# Minibinder mutations against a DUF7662 domain-containing protein

The target is a DUF7662 domain-containing protein from an Actinomycetes bacterium.

Target sequence: MTNELRWSARELKSELNRYEEELRAAGKTRNTINTYVQHPERFINWLEGRYRPTQADASWNPGPPAGGYDRATFGEGRMSGGTSRYDPLKRYLAERTDPVIHLSFGEIERIIGGPLPASARRHRPWWANERSGSHVHASAWMGAGRRTTNVDLNAAVVDFVR

Starting binder sequence: SREELERRLEEYFGGYEEVVSPESLKELGLSEETAKKIAEYVKESIEEVIEFSPSKSAAIFRLISRLRGIPPEIGLKILRRLFKKED

The two are predicted to dock like this:
Amino acid sequence: MTNELRWSARELKSELNRYEEELRAAGKTRNTINTYVQHPERFINWLEGRYRPTQADASWNPGPPAGGYDRATFGEGRMSGGTSRYDPLKRYLAERTDPVIHLSFGEIERIIGGPLPASARRHRPWWANERSGSHVHASAWMGAGRRTTNVDLNAAVVDFVR
Amino acid sequence: SREELERRLEEYFGGYEEVVSPESLKELGLSEETAKKIAEYVKESIEEVIEFSPSKSAAIFRLISRLRGIPPEIGLKILRRLFKKED
């Protein structure tokens, strides 16, 4: 295979413009389009020297202080009605006014101060918008007024929408 | 058809197996175990986007998005290997 078939930054820009036009023609909203093109734009900017991995990650926000959550002992006598390891995620989502919040699973783990369970990484139903009382993780985002969408277990990302 | 899928694979990502093999990824400082996991993930992602994307643009950018879960200092280098022509 010759290198003529590889994609340059210029070719990727051209293809990204076409991809954005396809999304518009398919009726996707501006916020959805922004979500789909965010990481491609980051990659292209990086190729051109305009992005550093530790900067300008617009989806990155520090959650509430993780020390208070990851040091807290979960006991019934402390906070029975609303306390969970996912409360920092609830606060993070509730404090933002964005119509769509796009997070990687790693970003979620930083917000909650600990690892997601294996079922979150392996089973799409873990992300379901269930209102049953047995789904304390769903109560975090639903209690913040949001729903999960665009769950992608392979890319380890999810959107939280109003 | 199978022939069309093979044509797309060669056109979009030809030679990818050599540039994202576990051996190649270890050059980025990854352990052998991590390099094998990432190589398999990249291969599976390429196969999926080739088979299921409605257009070339969708295949390319769905693949880029699938690799966002890899730490950026590694994931961006992998993407560069997959898409950028050699200097």
């Amino acid at each position: 295979m010759t290198n003529e078939l590889r994609w340059s930054a210029r070719e990727l820009k051209s293809e990204l413009n076409r991809y954005e036009e396809e999304l518009r023609a398919a009726g996707k909203t501006r916020n959805t389009i922004n979500t789909y093109v965010q990481h491609p734009e980051r990659f292209i900017n990086w190729l051109e020297g305009r992005y550093r991995p530790t900067q300008a990650d617009a989806s990155w926000n520090p959650g509430p202080p993780a020390g208070g959550y990851d040091r807290a002992t979960f006991g019934e006598g402390r906070m029975s009605g609303g306390t969970s390891r996912y409360d920092p995620l609830k606060r993070y989502l509730a404090e933002r006014t964005d119509p769509v919040i796009h997070l990687s699973f790693g970003e979620i783990e930083r917000i909650i101060g600990g690892p997601l369970p294996a079922s979150a990484r392996r089973h799409r139903p873990w992300w379901a918008n269930e209102r049953s009382g047995s789904h304390v993780h769903a109560s975090a985002w639903m209690g913040a007024g949001r729903r999960t969408t665009n769950v992608d277990l392979n890319a380890a990302v999810v959107d939280f929408v109003r | 058809s199978r022939e069309e899928l093979e044509r797309r694979l060669e056109e979009y990502f030809g030679g990818y197996e050599e540039v994202v093999s576990p051996e190649s990824l270890k050059e980025l400082g990854l352990s052998e175990e991590t390099a094998k996991k990432i190589a398999e993930y990249v291969k599976e992602s390429i196969e999926e986007v080739i088979e299921f994307s409605p257009s070339k643009s969708a295949a390319i950018f769905r693949l880029i998005s699938r690799l966002r879960g890899i730490p950026p200092e590694i994931g961006l280098k992998i993407l560069r290997r997959l898409f950028k022509k050699e200097d």

All structures here are modelled, and every effect on binding is predicted from those models rather than measured.

Mutant 1. L76F is predicted to boost binding over the starting design. In binder helix 6, L76 lies against target F43, W46 and Y51. The phenylalanine keeps these partners and, in a shifted pose, also reaches target H39 and R42. A broad ring probably fills this largely aromatic patch better than leucine does. The mutant becomes the reference for further mutations.

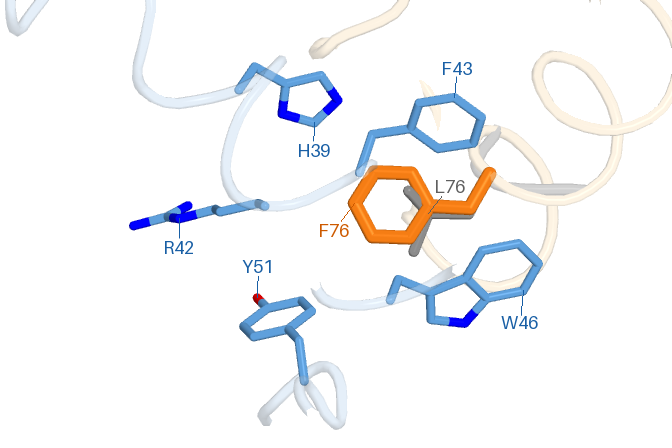
L76F beside target H39, R42, F43, W46 and Y51, with the old side chain gray, the new one orange and target residues blue. Throughout, dashed lines are the polar contacts of just the one model drawn; the description keeps to bonds found in a majority of the models.

Mutant 2. K77V is predicted to be neutral. Lysine and valine at this helix 6 position both touch target W46, which suggests that the contact needs no positive charge. The binder shifts and its G14 loses a backbone hydrogen bond to target R6, at no evident net cost. K77 stays.

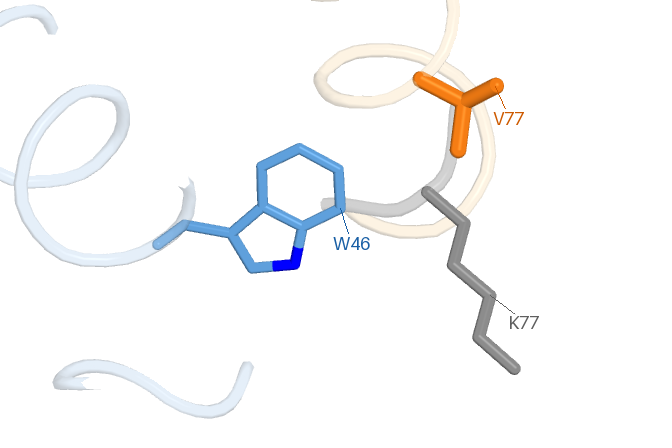
K77V next to target W46.

Mutant 3. With R68T, computed binding goes down. Threonine in helix 5 still meets target H39, as arginine does, but the pose changes. Binder I64 and F76 come away from that histidine, and binder G14 loses its bond to target R6. The long side chain may help seat its neighbors, and the reference keeps it.

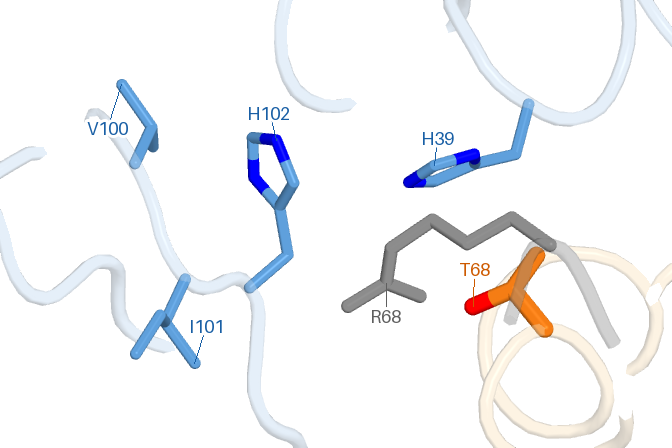
R68T with target H39, V100, I101 and H102.

Mutant 4. E44R is predicted to be beneficial. The glutamate in helix 4 has no stable partner, whereas arginine forms a salt bridge with target E109. As the binder repositions, its Y41 meets target R110 and its F52 meets target N154 and A155. Reversing the charge plausibly draws this side of the binder onto the target. The reference is now E44R/L76F.

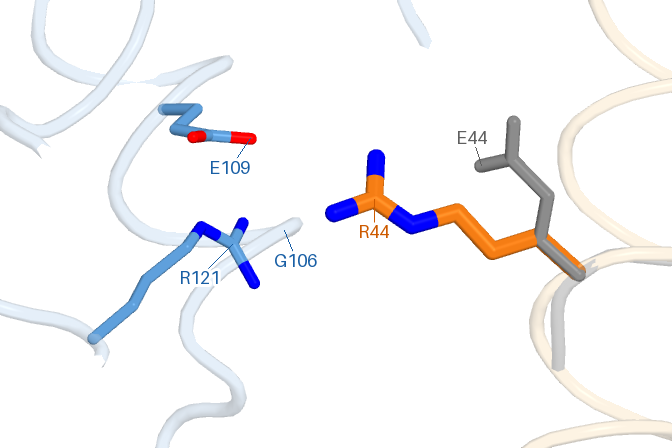
E44R with target G106, E109 and R121.

Mutant 5. E48D is predicted to diminish binding and is dropped. Neither acid at this helix 4 position holds a lasting contact with the target, so local contacts do not explain the result. The effect may be indirect: aspartate is less favorable in a helix, and the altered pose lacks the contacts of binder Y41 and F52.

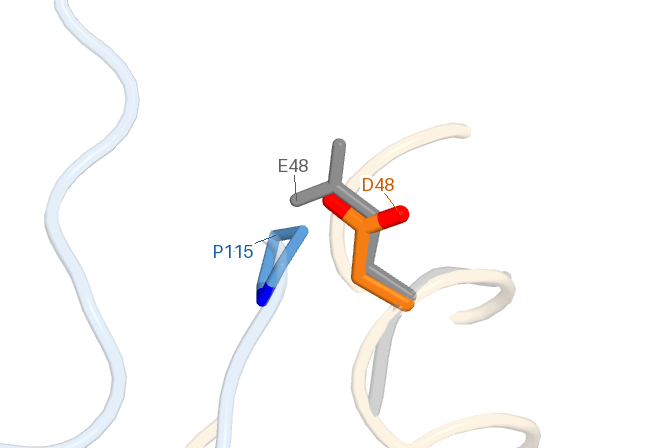
E48D shown with target P115.

Mutant 6. P72E sends computed binding down. Proline in helix 6 rests on target P53. Glutamate keeps that contact, touches target H39, hydrogen-bonds to target Y51 and pairs with target R42. Binder E73 also reaches target P53, while binder Y41 and F52 disengage. The new bonds may not repay the cost of partly burying a charge and moving the binder. P72 is retained.

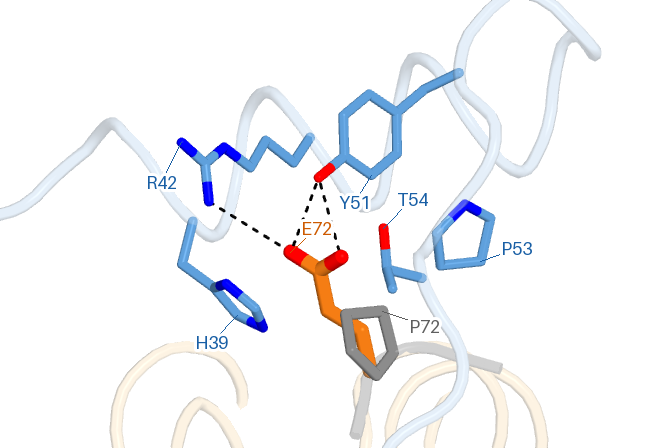
P72E among target H39, R42, Y51 and P53.

Mutant 7. R68Y is predicted to be deleterious. In the current reference, binder R68 lies on target H39, hydrogen-bonds to the backbone of target H102 and forms a salt bridge with target E107. Tyrosine keeps the histidine contact but trades the others for packing and a hydrogen bond with target R42. Binder S65 also loses its bond to target Y36. Together with R68T, this suggests that arginine's reach and charge suit the site, and R68 stays.

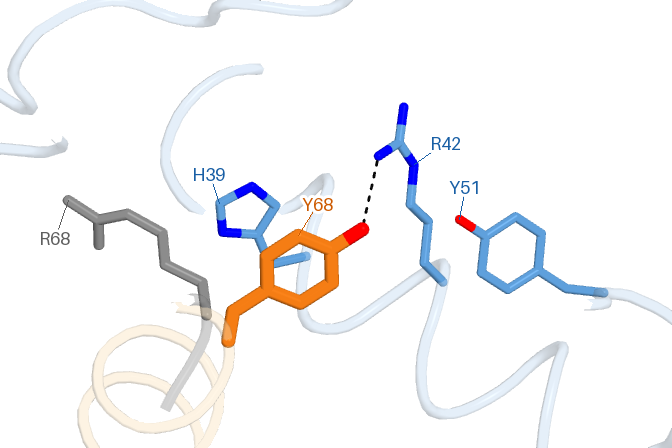
R68Y with target H39, R42 and Y51.

Mutant 8. For L30N/F76L, computed binding falls steeply. Binder loop position 30 has no regular target contact with either residue. Returning to leucine at binder position 76 keeps target F43, W46 and P53 but gives up H39, R42 and Y51. The lost ring is a likely cause, given mutant 1, although L30N could also disturb the binder's fold. Neither mutation is kept.

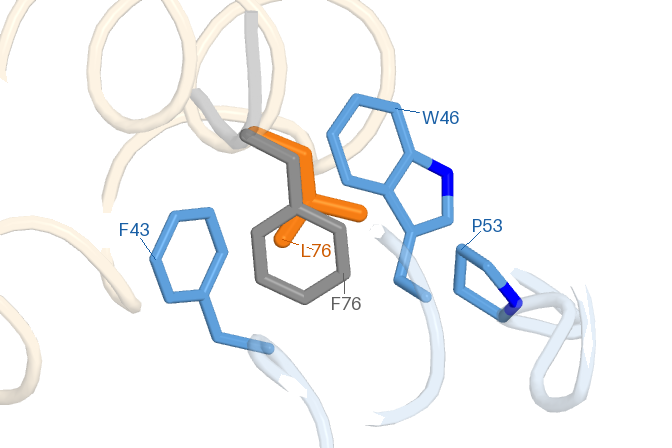
F76L against target F43, W46 and P53.

Mutant 9. F76L/L79I is predicted to be strongly deleterious and is discarded. In the reference, binder F76 covers the aromatic patch and L79, a turn along helix 6, touches target F43. The mutant cannot be placed reliably on the target, so its contacts are unknown. Removing the ring while adding a β-branched neighbor may spoil the fit of this helix face.

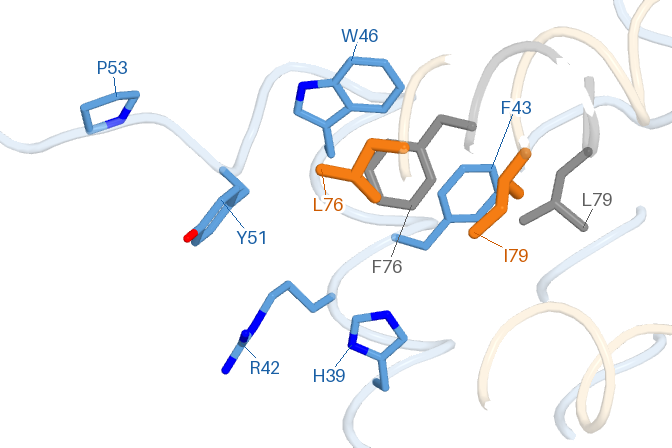
F76L/L79I with target H39, R42, F43, W46, Y51 and P53.

Mutant 10. E10M/A58V lowers computed binding. In helix 1, E10 only grazes target R6, and methionine finds no steady partner. In helix 5, valine keeps alanine's contact with target Y19 and adds target F74. Nearby binder P54, S57 and I60 gain contacts, but Y41 and F52 lose theirs. Extra bulk may tilt the binder, though the two mutations cannot be separated. The reference is unchanged.

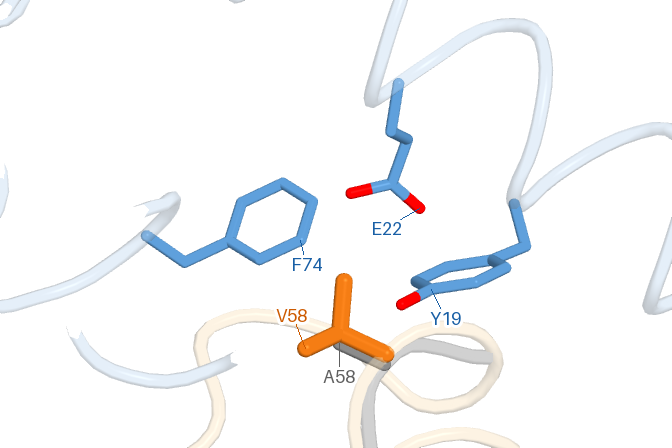
A58V near target Y19, E22 and F74.

Mutant 11. F76Y/R80E is predicted to diminish binding sharply. Tyrosine retains most of the phenylalanine's partners but not target R42. Also in helix 6, R80 lies across target W46 and L47, whereas glutamate reaches only W46. A hydroxyl and a carboxylate may both be costly against this hydrophobic surface, but their shares of the loss are unresolved. Both are dropped.

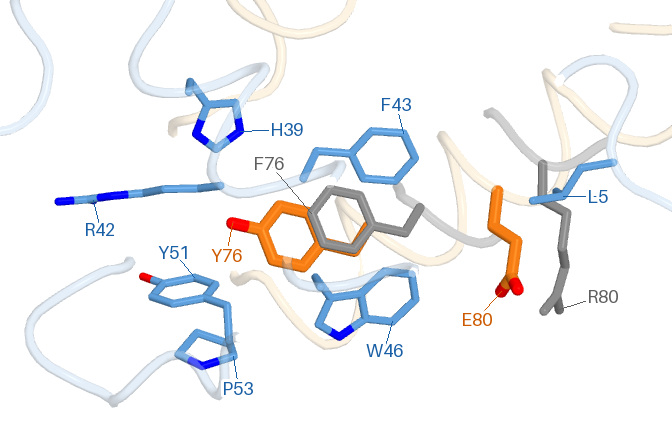
F76Y/R80E with target residues including H39, R42, F43, W46 and Y51.

Mutant 12. S65N leaves computed binding about level. Asparagine in helix 5 preserves serine's hydrogen bond to the backbone of target Y36 and also touches target P40. Binder K85 gains a salt bridge with target E4, while binder Y41 and F52 detach. Either these changes offset each other or they matter little. S65 remains.

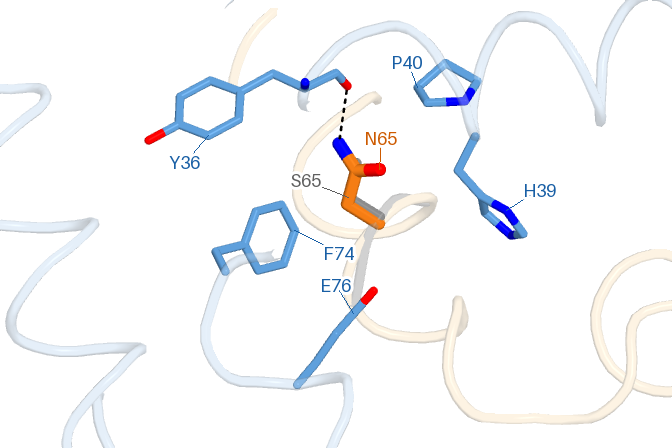
S65N with target Y36, H39 and P40.

Mutant 13. E10D/K84F is predicted to be neutral. Aspartate gives up the faint contact of binder E10 with target R6. In the binder's terminal loop, K84 touches target L5, whereas phenylalanine lies against target W7, S8, L12 and L47. Binder Y41 leaves target R110. The wider hydrophobic contact brings no net gain in this pairing, which is not carried forward.

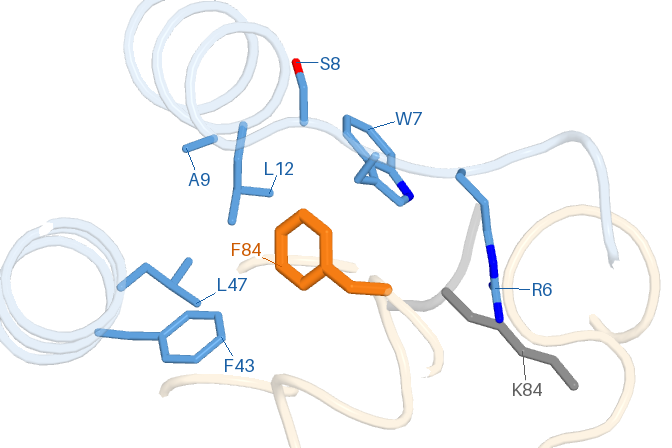
K84F among target W7, S8, L12 and L47.

Mutant 14. With I64V, computed binding is essentially unchanged. Valine in helix 5 touches target H39, P40 and F43 just as isoleucine does, so a slightly smaller hydrophobic residue seems sufficient. Binder K37 picks up target P62. Binder Y41 and F52 again detach without a net penalty, so their loss alone is a weak explanation for earlier declines. The reference keeps I64.

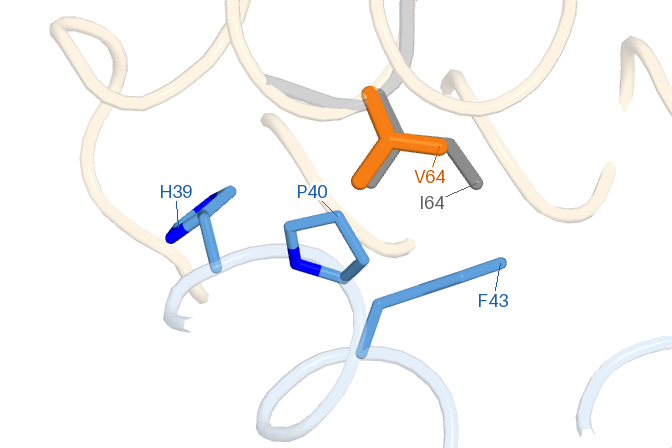
I64V against target H39, P40 and F43.

Mutant 15. A58G causes a large drop in computed binding. The alanine methyl sits against target Y19, which glycine hardly reaches, and binder F52 loses its contacts as the pose moves. Glycine probably both leaves a gap at the tyrosine and loosens helix 5. A58 is retained.

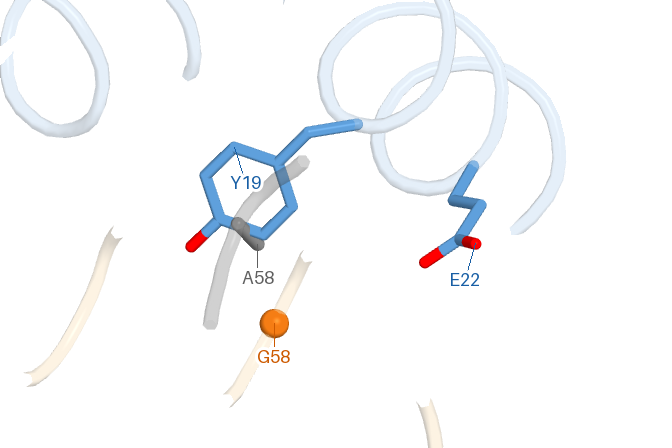
A58G beside target Y19 and E22.

Mutant 16. With F61M/R80L, computed binding goes up. Methionine in helix 5 occupies the same pocket as phenylalanine, formed by target L12, E15, L16, Y19 and P40. Leucine in helix 6 keeps target W46 but not L47. Binder S57 gains target R18, and binder K77 leaves target W46. The contacts offer no clear explanation: flexible methionine may fit more comfortably, or leucine may suit the tryptophan face. Neither is tested alone, and both enter the reference.

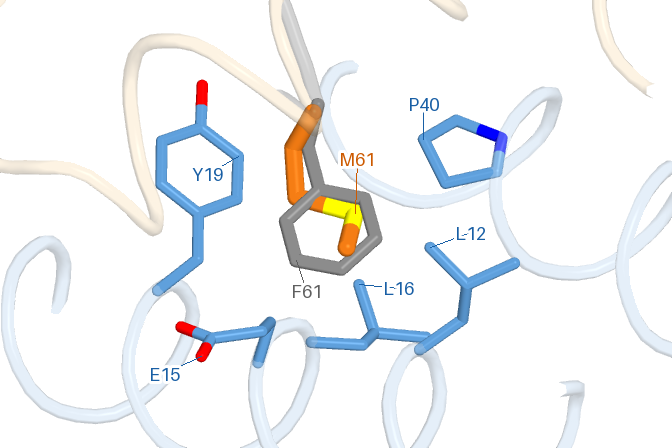
F61M surrounded by target L12, E15, L16, Y19 and P40.

Mutant 17. I64N/G69V is predicted to be highly deleterious. Asparagine hydrogen-bonds to target H39 and still touches P40, but loses isoleucine's contact with target F43. In the binder loop, G69 only skims target S59 and W60, while valine makes a backbone hydrogen bond to W60. Binder R66 separates from target S104 and A155. Since valine is tolerated at binder position 64, polarity there is a plausible cause, though replacing glycine may also strain the loop. The pair is rejected.

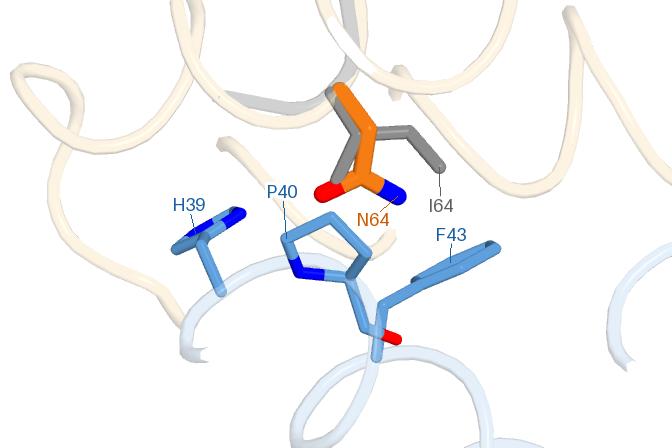
I64N with target H39, P40 and F43.

Mutant 18. A58Y is predicted to diminish binding and is not adopted. Like alanine, tyrosine contacts target Y19, and it gains no other partner despite its size. The binder moves, and its F52 and R66 lose packing contacts. Taken with the glycine and valine mutants, this suggests a space that fits a methyl group and little more.

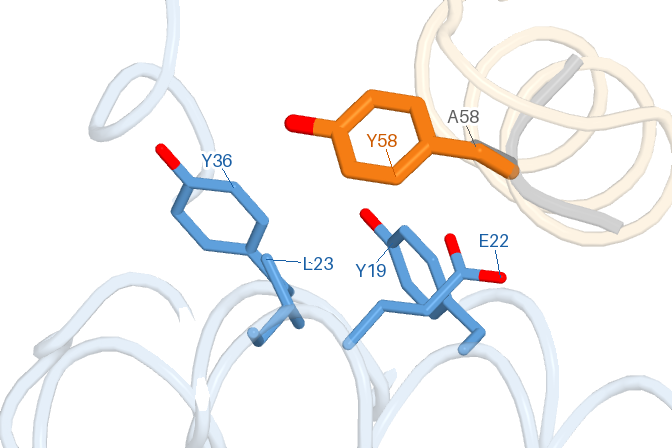
A58Y near target Y19, E22, L23 and Y36.

The best design is mutant 16, which carries E44R/F61M/L76F/R80L. It is predicted to bind far better than the starting design, and its interface is modelled with confidence.

Final binder sequence: SREELERRLEEYFGGYEEVVSPESLKELGLSEETAKKIAEYVKRSIEEVIEFSPSKSAAIMRLISRLRGIPPEIGFKILLRLFKKED

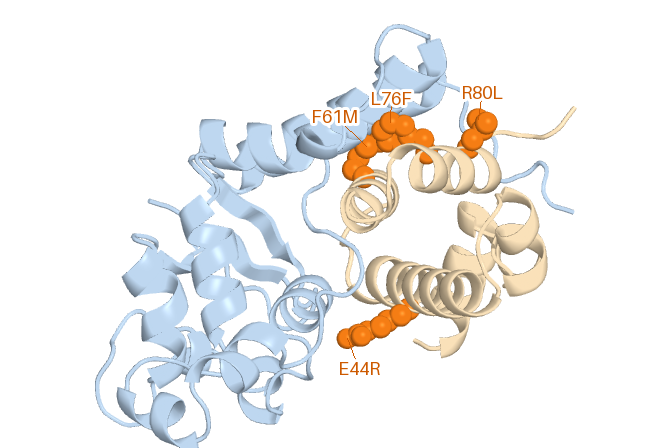
The final complex, with the target pale blue, the binder pale orange and side chains that differ from the start as orange spheres.

The predictions favor a hydrophobic face on binder helices 5 and 6. Position 76 does best with phenylalanine against target F43, W46 and Y51, flanked by binder P72 and L79. Position 58 favors alanine against target Y19, and position 64 takes isoleucine or valine against target P40 and F43. Binder M61, in the pocket by target L12 and L16, and binder L80, on target W46, are supported as a pair.

Around that face, the models favor arginines that reach target acids: binder R44 to target E109 and binder R68 to target E107. Binder S55 and S57 hydrogen-bond to target E22 and E15, respectively, though neither is varied here.

The binder changes to avoid are glycine or a bulky residue at 58, a return to leucine at 76, threonine or tyrosine at 68, glutamate at 72 and aspartate at 48. Added polarity at 64 or 76 and an acid at 80 also look unfavorable, but only on the evidence of double mutants. Extra contacts alone do not ensure better predicted binding, so each mutation is best judged by how the whole binder sits afterward.